# Mutating a nanobody against a Deinococcus bleomycin resistance protein

The target is the bleomycin resistance protein from Deinococcus: MTTDNLSHVPVTEWAPLVPELTVSDLARSLDIYTRLFGFTLNYTRPGFAYLSLGRVQWMLEQAQADGGWQTGPLERPFGRGINFQMVVPDLDALHDRLVDAGYRLFRPLSSETYMEGDTPHTQRQVLVQDPDGYLLRFTD

The starting nanobody, numbered sequentially rather than by an antibody scheme: EVQLVESGGGLVQAGGSLRLSCVASGITLKNNLMAWYRQPPGNERDWVATIVQDSLYYADSVKGRFTVSRDNAKNTLYLQMNSLEPEDTATYYCWDNKNRIWGQGTLVTVSS

Modelled complex:
Amino acid sequence: MTTDNLSHVPVTEWAPLVPELTVSDLARSLDIYTRLFGFTLNYTRPGFAYLSLGRVQWMLEQAQADGGWQTGPLERPFGRGINFQMVVPDLDALHDRLVDAGYRLFRPLSSETYMEGDTPHTQRQVLVQDPDGYLLRFTD
Amino acid sequence: EVQLVESGGGLVQAGGSLRLSCVASGITLKNNLMAWYRQPPGNERDWVATIVQDSLYYADSVKGRFTVSRDNAKNTLYLQMNSLEPEDTATYYCWDNKNRIWGQGTLVTVSS
Repeated sequence: MTTDNLSHVPVTEWAPLVPELTVSDLARSLDIYTRLFGFTLNYTRPGFAYLSLGRVQWMLEQAQADGGWQTGPLERPFGRGINFQMVVPDLDALHDRLVDAGYRLFRPLSSETYMEGDTPHTQRQVLVQDPDGYLLRFTD
Repeated sequence: EVQLVESGGGLVQAGGSLRLSCVASGITLKNNLMAWYRQPPGNERDWVATIVQDSLYYADSVKGRFTVSRDNAKNTLYLQMNSLEPEDTATYYCWDNKNRIWGQGTLVTVSS
């Protein structure tokens, strides 16, 4: 897998942080991320997909036998010890697509309140695991 | 042996159409993530279109003009190219992600 042609793709501005997730089956992940999670496929290379959803930019890379950039062996659920919080354009539409498809939710749509000093903040969220178990936290 | 063979390239006038084929042997294409890429002369290989299961995806530069499709009975991936422009001149390659295999390519030349 190579990223040596990224300067030729029609992405006008890279986000300051773009996670790249190693996935066991790019075909399945691409289907779920685009059809259910609502990502747009911006471009692909062999074994690799660049996606976006609103201001979120995301990369998926097919696991390779030589390990690629893996820091150690991968076992499901992938991404243990992390969740990815992302603000999405239409949380209700995303939630409804997941429910209509019967997609398992890690946490149902809910409101969470947390404090910043003495100031309360309320944030709606829905959590899912992707096909490899990466924990995604969609918010608005 | 897994093999992909592209065909259907050639010389065509701007505004014209071509249909590319990618015939697979040694594998079944059904449900595979497959893609068309193209390499313009003197340039890097660019994504054109992807099919996975029943979903179709296109690069912005070809959207509305190109259609990717798959015929499971013939074990063949197609790229229908309409309203061709000189910028579409390139060698077109078929890619099967499951087996990580390229075809040999088929040259498309679009004259102005």

All structures and binding effects here are computed predictions, not measurements.

## L33W

Does the L33W variant gain or lose affinity for the target? It is predicted to lose a great deal. In the parent sequence, the binder's CDR1 residue L33 rests against L26, A27 and L30 on a target helix. With tryptophan, no reliable binding arrangement emerges, perhaps because the rigid double ring crowds the helix.

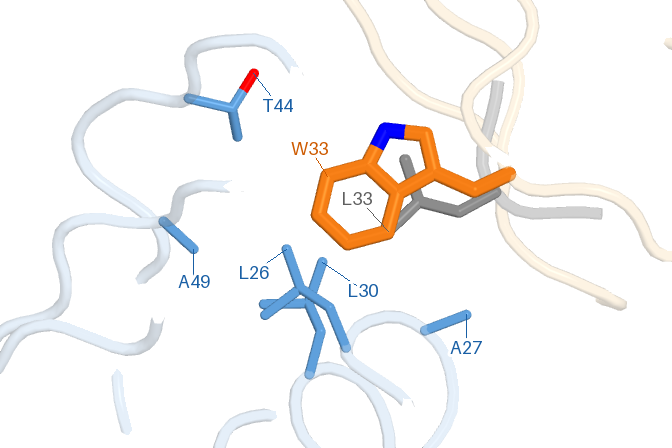
L33W, with the old side chain gray, the new one orange and target residues including L26, A27 and L30 blue. Dashes in these pictures mark polar contacts in a single prediction; the discussion ignores those that don't recur across predictions.

## L33T+R100S

What does L33T+R100S do to recognition of the target? Predicted recognition suffers badly, with no credible complex. Threonine shortens the side chain facing the helix, while serine replaces a CDR3 arginine that hydrogen-bonds to the backbone of target A63. Either could be responsible.

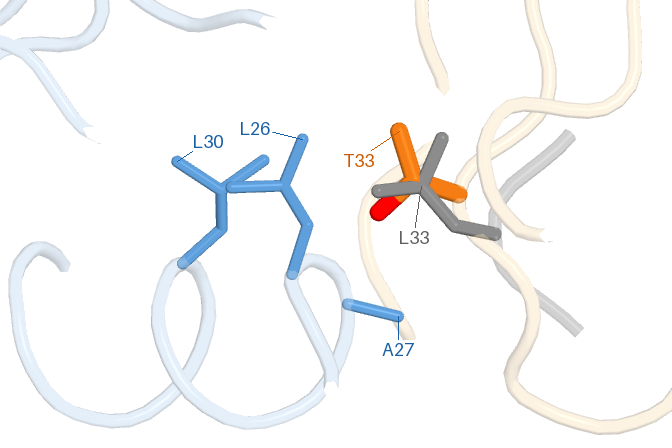
L33T beside target L26, A27 and L30.

## S55K+W95I

How is binding affected by S55K+W95I? Very negatively, in the model, which cannot place the binder reliably. The parent's S55, in CDR2, only grazes target D31, while W95, in CDR3, lies against target P46. Aromatic rings suit proline, so losing this one may matter, though the lysine could also contribute.

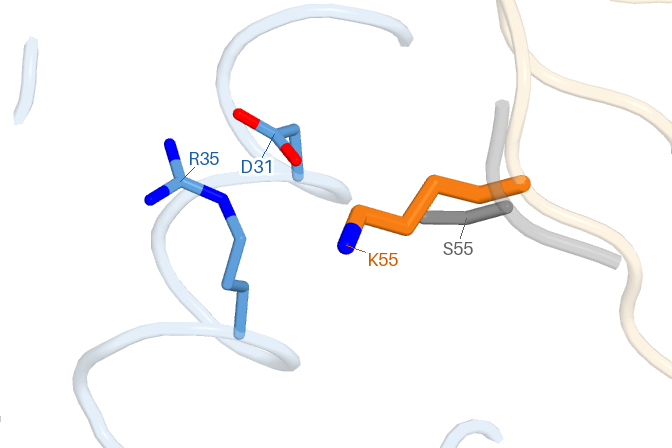
S55K near target D31 and R35.

## Y57F

Does binding rise after Y57F? No, predicted binding falls sharply. The binder's Y57, in CDR2, touches target T34 and L41 and hydrogen-bonds to T34. Phenylalanine keeps the ring contacts but lacks the hydroxyl, suggesting that the bond matters in this parent sequence.

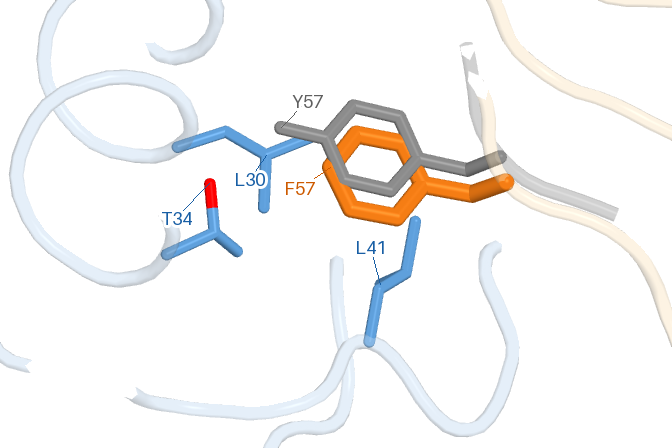
Y57F with target L30, T34 and L41.

## L33I

Does L33I help or hurt? It is predicted to hurt greatly, leaving no dependable fit. Isoleucine is as large and hydrophobic as leucine but branches nearer the backbone, so shape may matter beside target L26, A27 and L30.

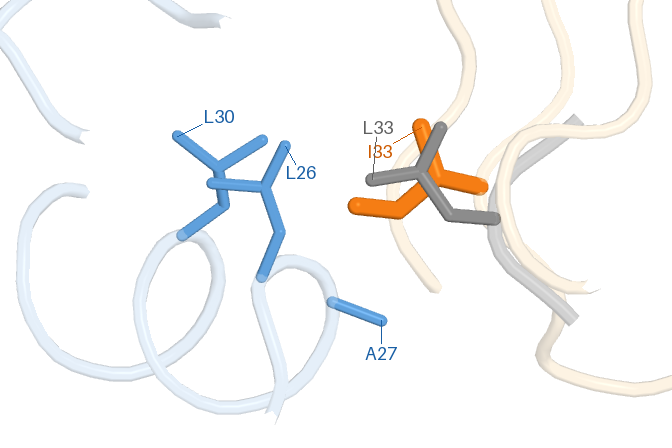
L33I beside target L26, A27 and L30.

## S55A+Y57S

With S55A+Y57S, is binding tightened or loosened? Much loosened, by the look of the prediction, and the binder's placement becomes uncertain. Serine probably cannot span target T34 and L41 as tyrosine does. That seems costlier than altering the peripheral S55, but this pair cannot separate the two.

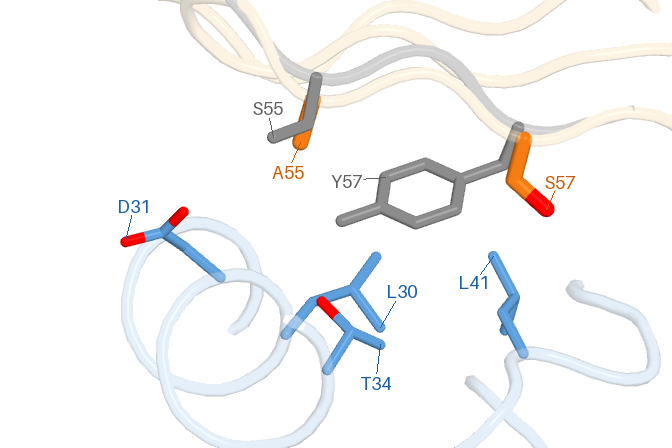
Y57S and S55A, laid onto the earlier design's pose, with target L30, D31, T34 and L41.

## N97E

Does the N97E variant gain or lose affinity? It gains predicted affinity and becomes the parent sequence. Like asparagine, this CDR3 glutamate hydrogen-bonds to the backbone of target G47, in a loop. Elsewhere, binder V52 trades target A27 for D31, Q53 gains contact and a hydrogen bond with D31, and L33 loses target L26. The benefit may come from this resettling along the helix.

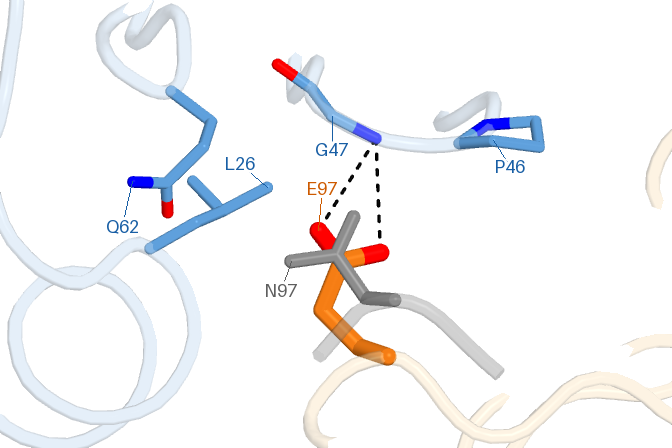
N97E with target L26, P46, G47 and Q62.

## Q53H+W95M

How does Q53H+W95M change recognition? Modelled recognition suffers severely, and no trustworthy complex forms. Histidine replaces the CDR2 glutamine bonded to target D31, and flexible methionine replaces the flat ring against target P46. Their separate effects are unknown.

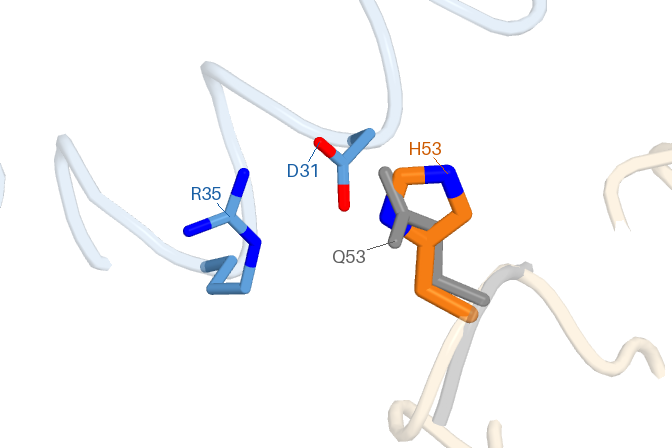
Q53H, laid onto the earlier design's pose, near target D31 and R35.

## T50L+Y57E

How is binding affected by T50L+Y57E? Very negatively, the prediction says, with no settled placement. Binder T50, in CDR2, and Y57 both touch L41 on a target strand. Leucine adds bulk while glutamate swaps a ring for a charge, and either might disturb this hydrophobic patch.

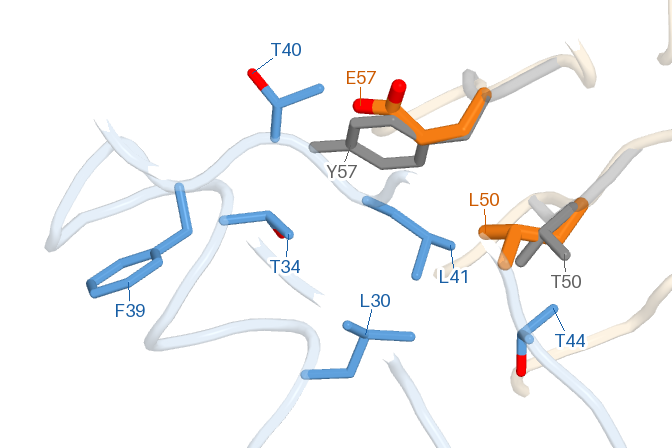
Y57E and T50L, laid onto the earlier design's pose, with target residues including L30, T34 and L41.

## T50M+W95F

Does binding rise after T50M+W95F? No, it is predicted to fall. Methionine keeps target L41 and also reaches L30, and phenylalanine still meets P46. Binder V52 regains target A27, but L33 loses L30, and framework Y37 loses both T44 and its hydrogen bond to the R45 backbone. Those losses may outweigh the gains.

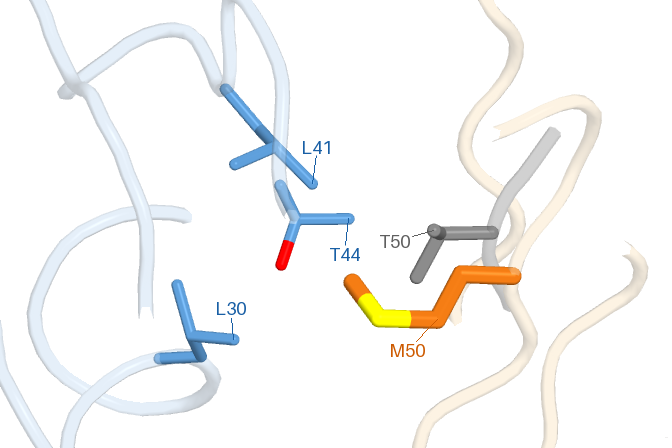
T50M with target L30, L41 and T44.

## Y57N

Does Y57N help or hurt? It hurts predicted binding badly. Asparagine still touches target L41 but loses T34 entirely, and binder Y37 again lets go of T44 and the R45 backbone. A short polar group seems unable to bridge helix and strand.

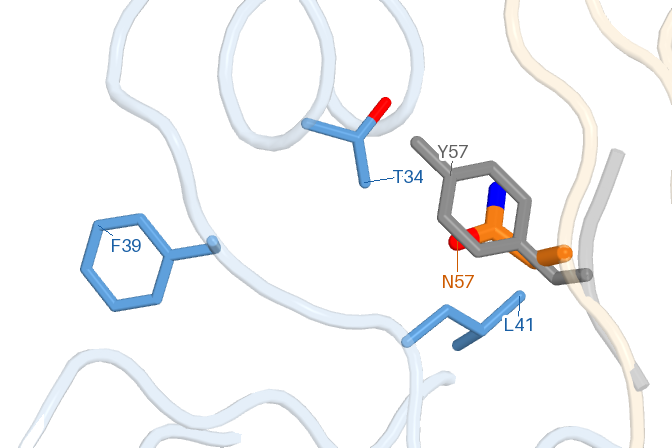
Y57N with target T34, F39 and L41.

## Y57F on the N97E background

With Y57F now, is binding tightened or loosened? Tightened, by the look of the model, and the mutation joins N97E in the parent sequence. The ring keeps target T34 and L41 without the hydrogen bond. Binder L33 recovers target L26, V52 returns from D31 to A27, and Q53 loses its bond to D31. The same mutation fared far worse before N97E, so its effect depends on context, though the contacts do not show why.

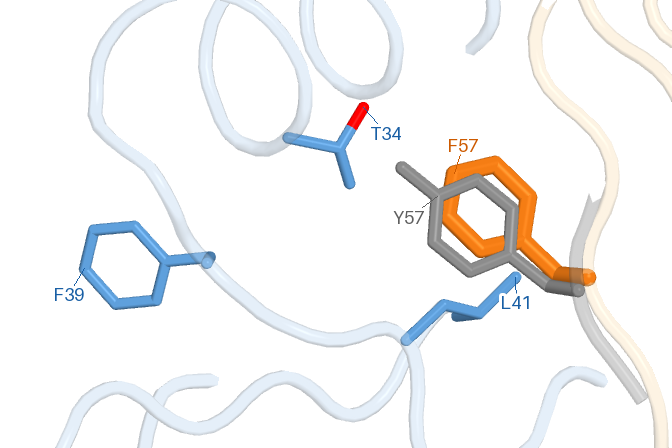
Y57F with target T34, F39 and L41.

## L33Y

Does the L33Y variant gain or lose affinity? It loses heavily in the prediction. The binder adopts a different pose, with tyrosine touching target L30 and L41 rather than leucine's L26, A27 and L30. As with tryptophan, the ring may be too large for the original site.

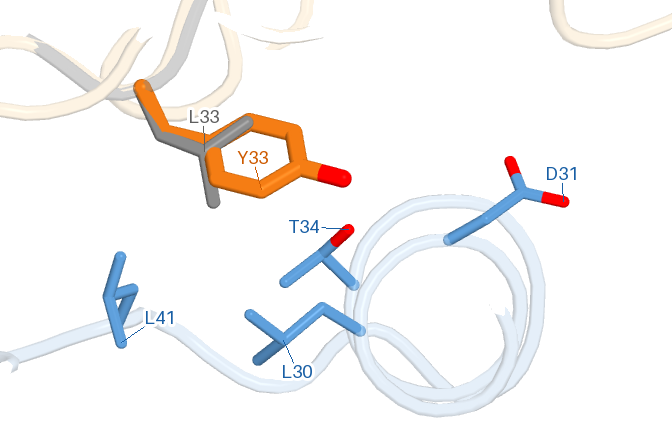
L33Y, with the old binder laid onto the new pose, near target L30, D31, T34 and L41.

## Q53Y+R100L

What is the effect of Q53Y+R100L on recognition? Predicted recognition looks essentially the same, and the parent sequence stays. Tyrosine touches target D31, as glutamine does. Binder R100 by now only brushes target P46, G47 and Q62, and leucine makes no lasting contact. The mutations may be individually neutral or may offset each other.

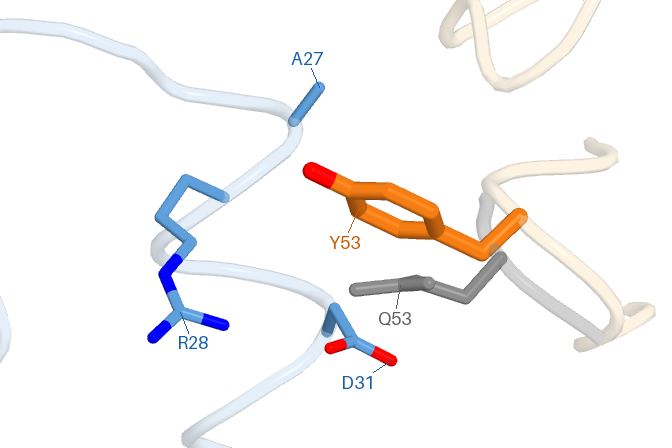
Q53Y with target A27, R28 and D31.

## F57T

How is binding affected by F57T? The predicted effect is strongly negative, with no convincing complex. Threonine is probably too small to cover target T34 and L41, matching the other non-aromatic replacements here.

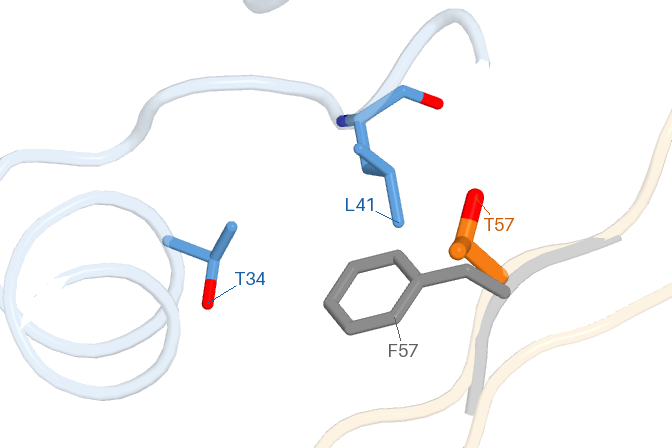
F57T, laid onto the earlier design's pose, with target T34 and L41.

## L33S+Q53H

Does binding rise after L33S+Q53H? Yes, predicted binding rises, and both mutations enter the parent sequence. Serine keeps only target A27, and histidine moves from glutamine's partner D31 to R35. Binder V52 trades A27 for D31, F57 adds target T40, and E97 reaches L26. A small residue at 33 may let its neighbors settle closer, but neither mutation can be credited alone.

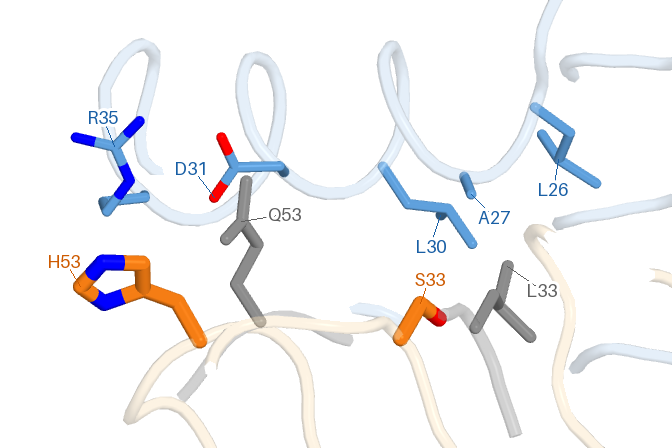
L33S and Q53H with target L26, A27, L30, D31 and R35.

## R100N

Does R100N help or hurt? It is expected to hurt considerably. Arginine only skims the target, and asparagine makes no persistent contact. Yet binder V52 loses target L30, and E97 loses its bond to the G47 backbone. The effect looks indirect, perhaps through CDR3 shape, and may be particular to this substitution or parent, since leucine was tolerated alongside Q53Y.

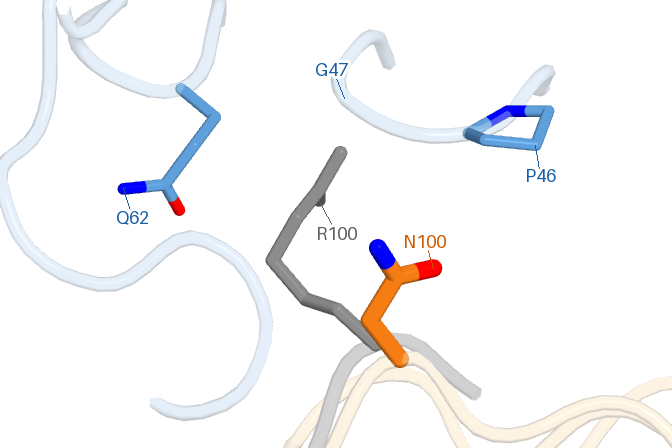
R100N near target P46, G47 and Q62.

## H53Y+R100M

With H53Y+R100M, is binding tightened or loosened? Greatly loosened, going by the prediction. Tyrosine keeps target R35 and adds D31, methionine loses arginine's faint contacts, and the pose shifts. The contacts do not reveal which mutation is responsible.

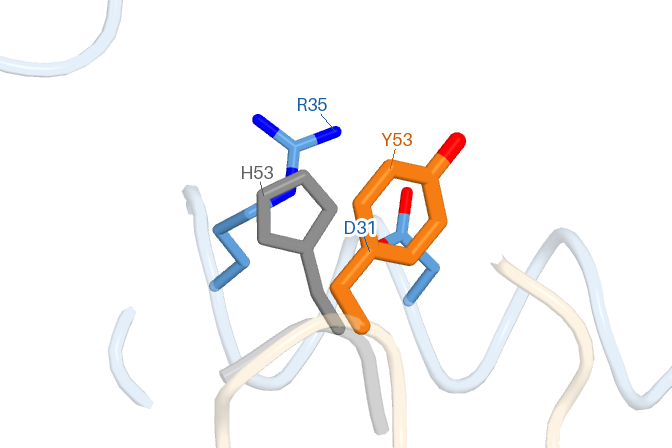
H53Y with target D31 and R35.

## What this target wants from a binder

The best design carries L33S+Q53H+Y57F+N97E and is predicted to bind far better than the start, with a confidently modelled interface: EVQLVESGGGLVQAGGSLRLSCVASGITLKNNSMAWYRQPPGNERDWVATIVHDSLFYADSVKGRFTVSRDNAKNTLYLQMNSLEPEDTATYYCWDEKNRIWGQGTLVTVSS

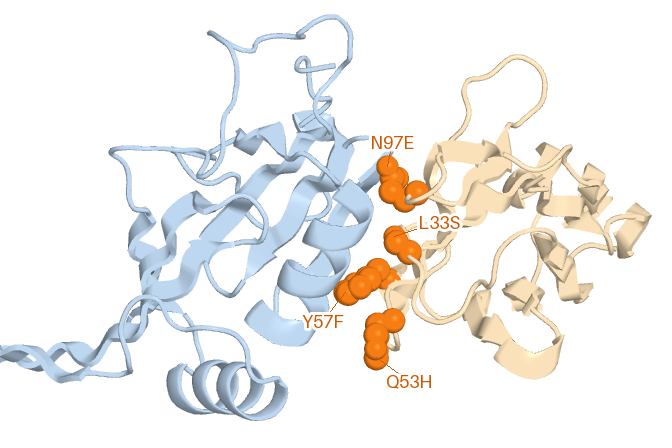
The whole final complex, with the target pale blue, the binder pale orange and the side chains that differ from the start as orange spheres.

The predictions favor a binder that covers the target's helix, the adjoining strand and the P46–G47 loop. An aromatic ring at binder position 57 bridges helix residue T34 and strand residues T40 and L41, with phenylalanine preferred once E97 is present. T50 also meets L41, and framework W47 lies along L41 through T44. Aromatic Y37, W95 and W102 gather around target P46.

Along the helix, the favored combination is a small S33 against A27, V52 against L30 and D31, and H53 against R35. In CDR3, E97 touches target L26 and A27 and bonds to the G47 backbone, while K98 forms a salt bridge with target D25. Binder D60 adds contact with target P10. Of these, positions 37, 47, 52, 60, 98 and 102 were never varied, so their roles rest on modelled contacts alone.

The predictions argue against large rings or isoleucine at 33, non-aromatic residues at 57 and asparagine at 100. Replacing W95 or enlarging T50 also looks risky, although those mutations appear only in pairs.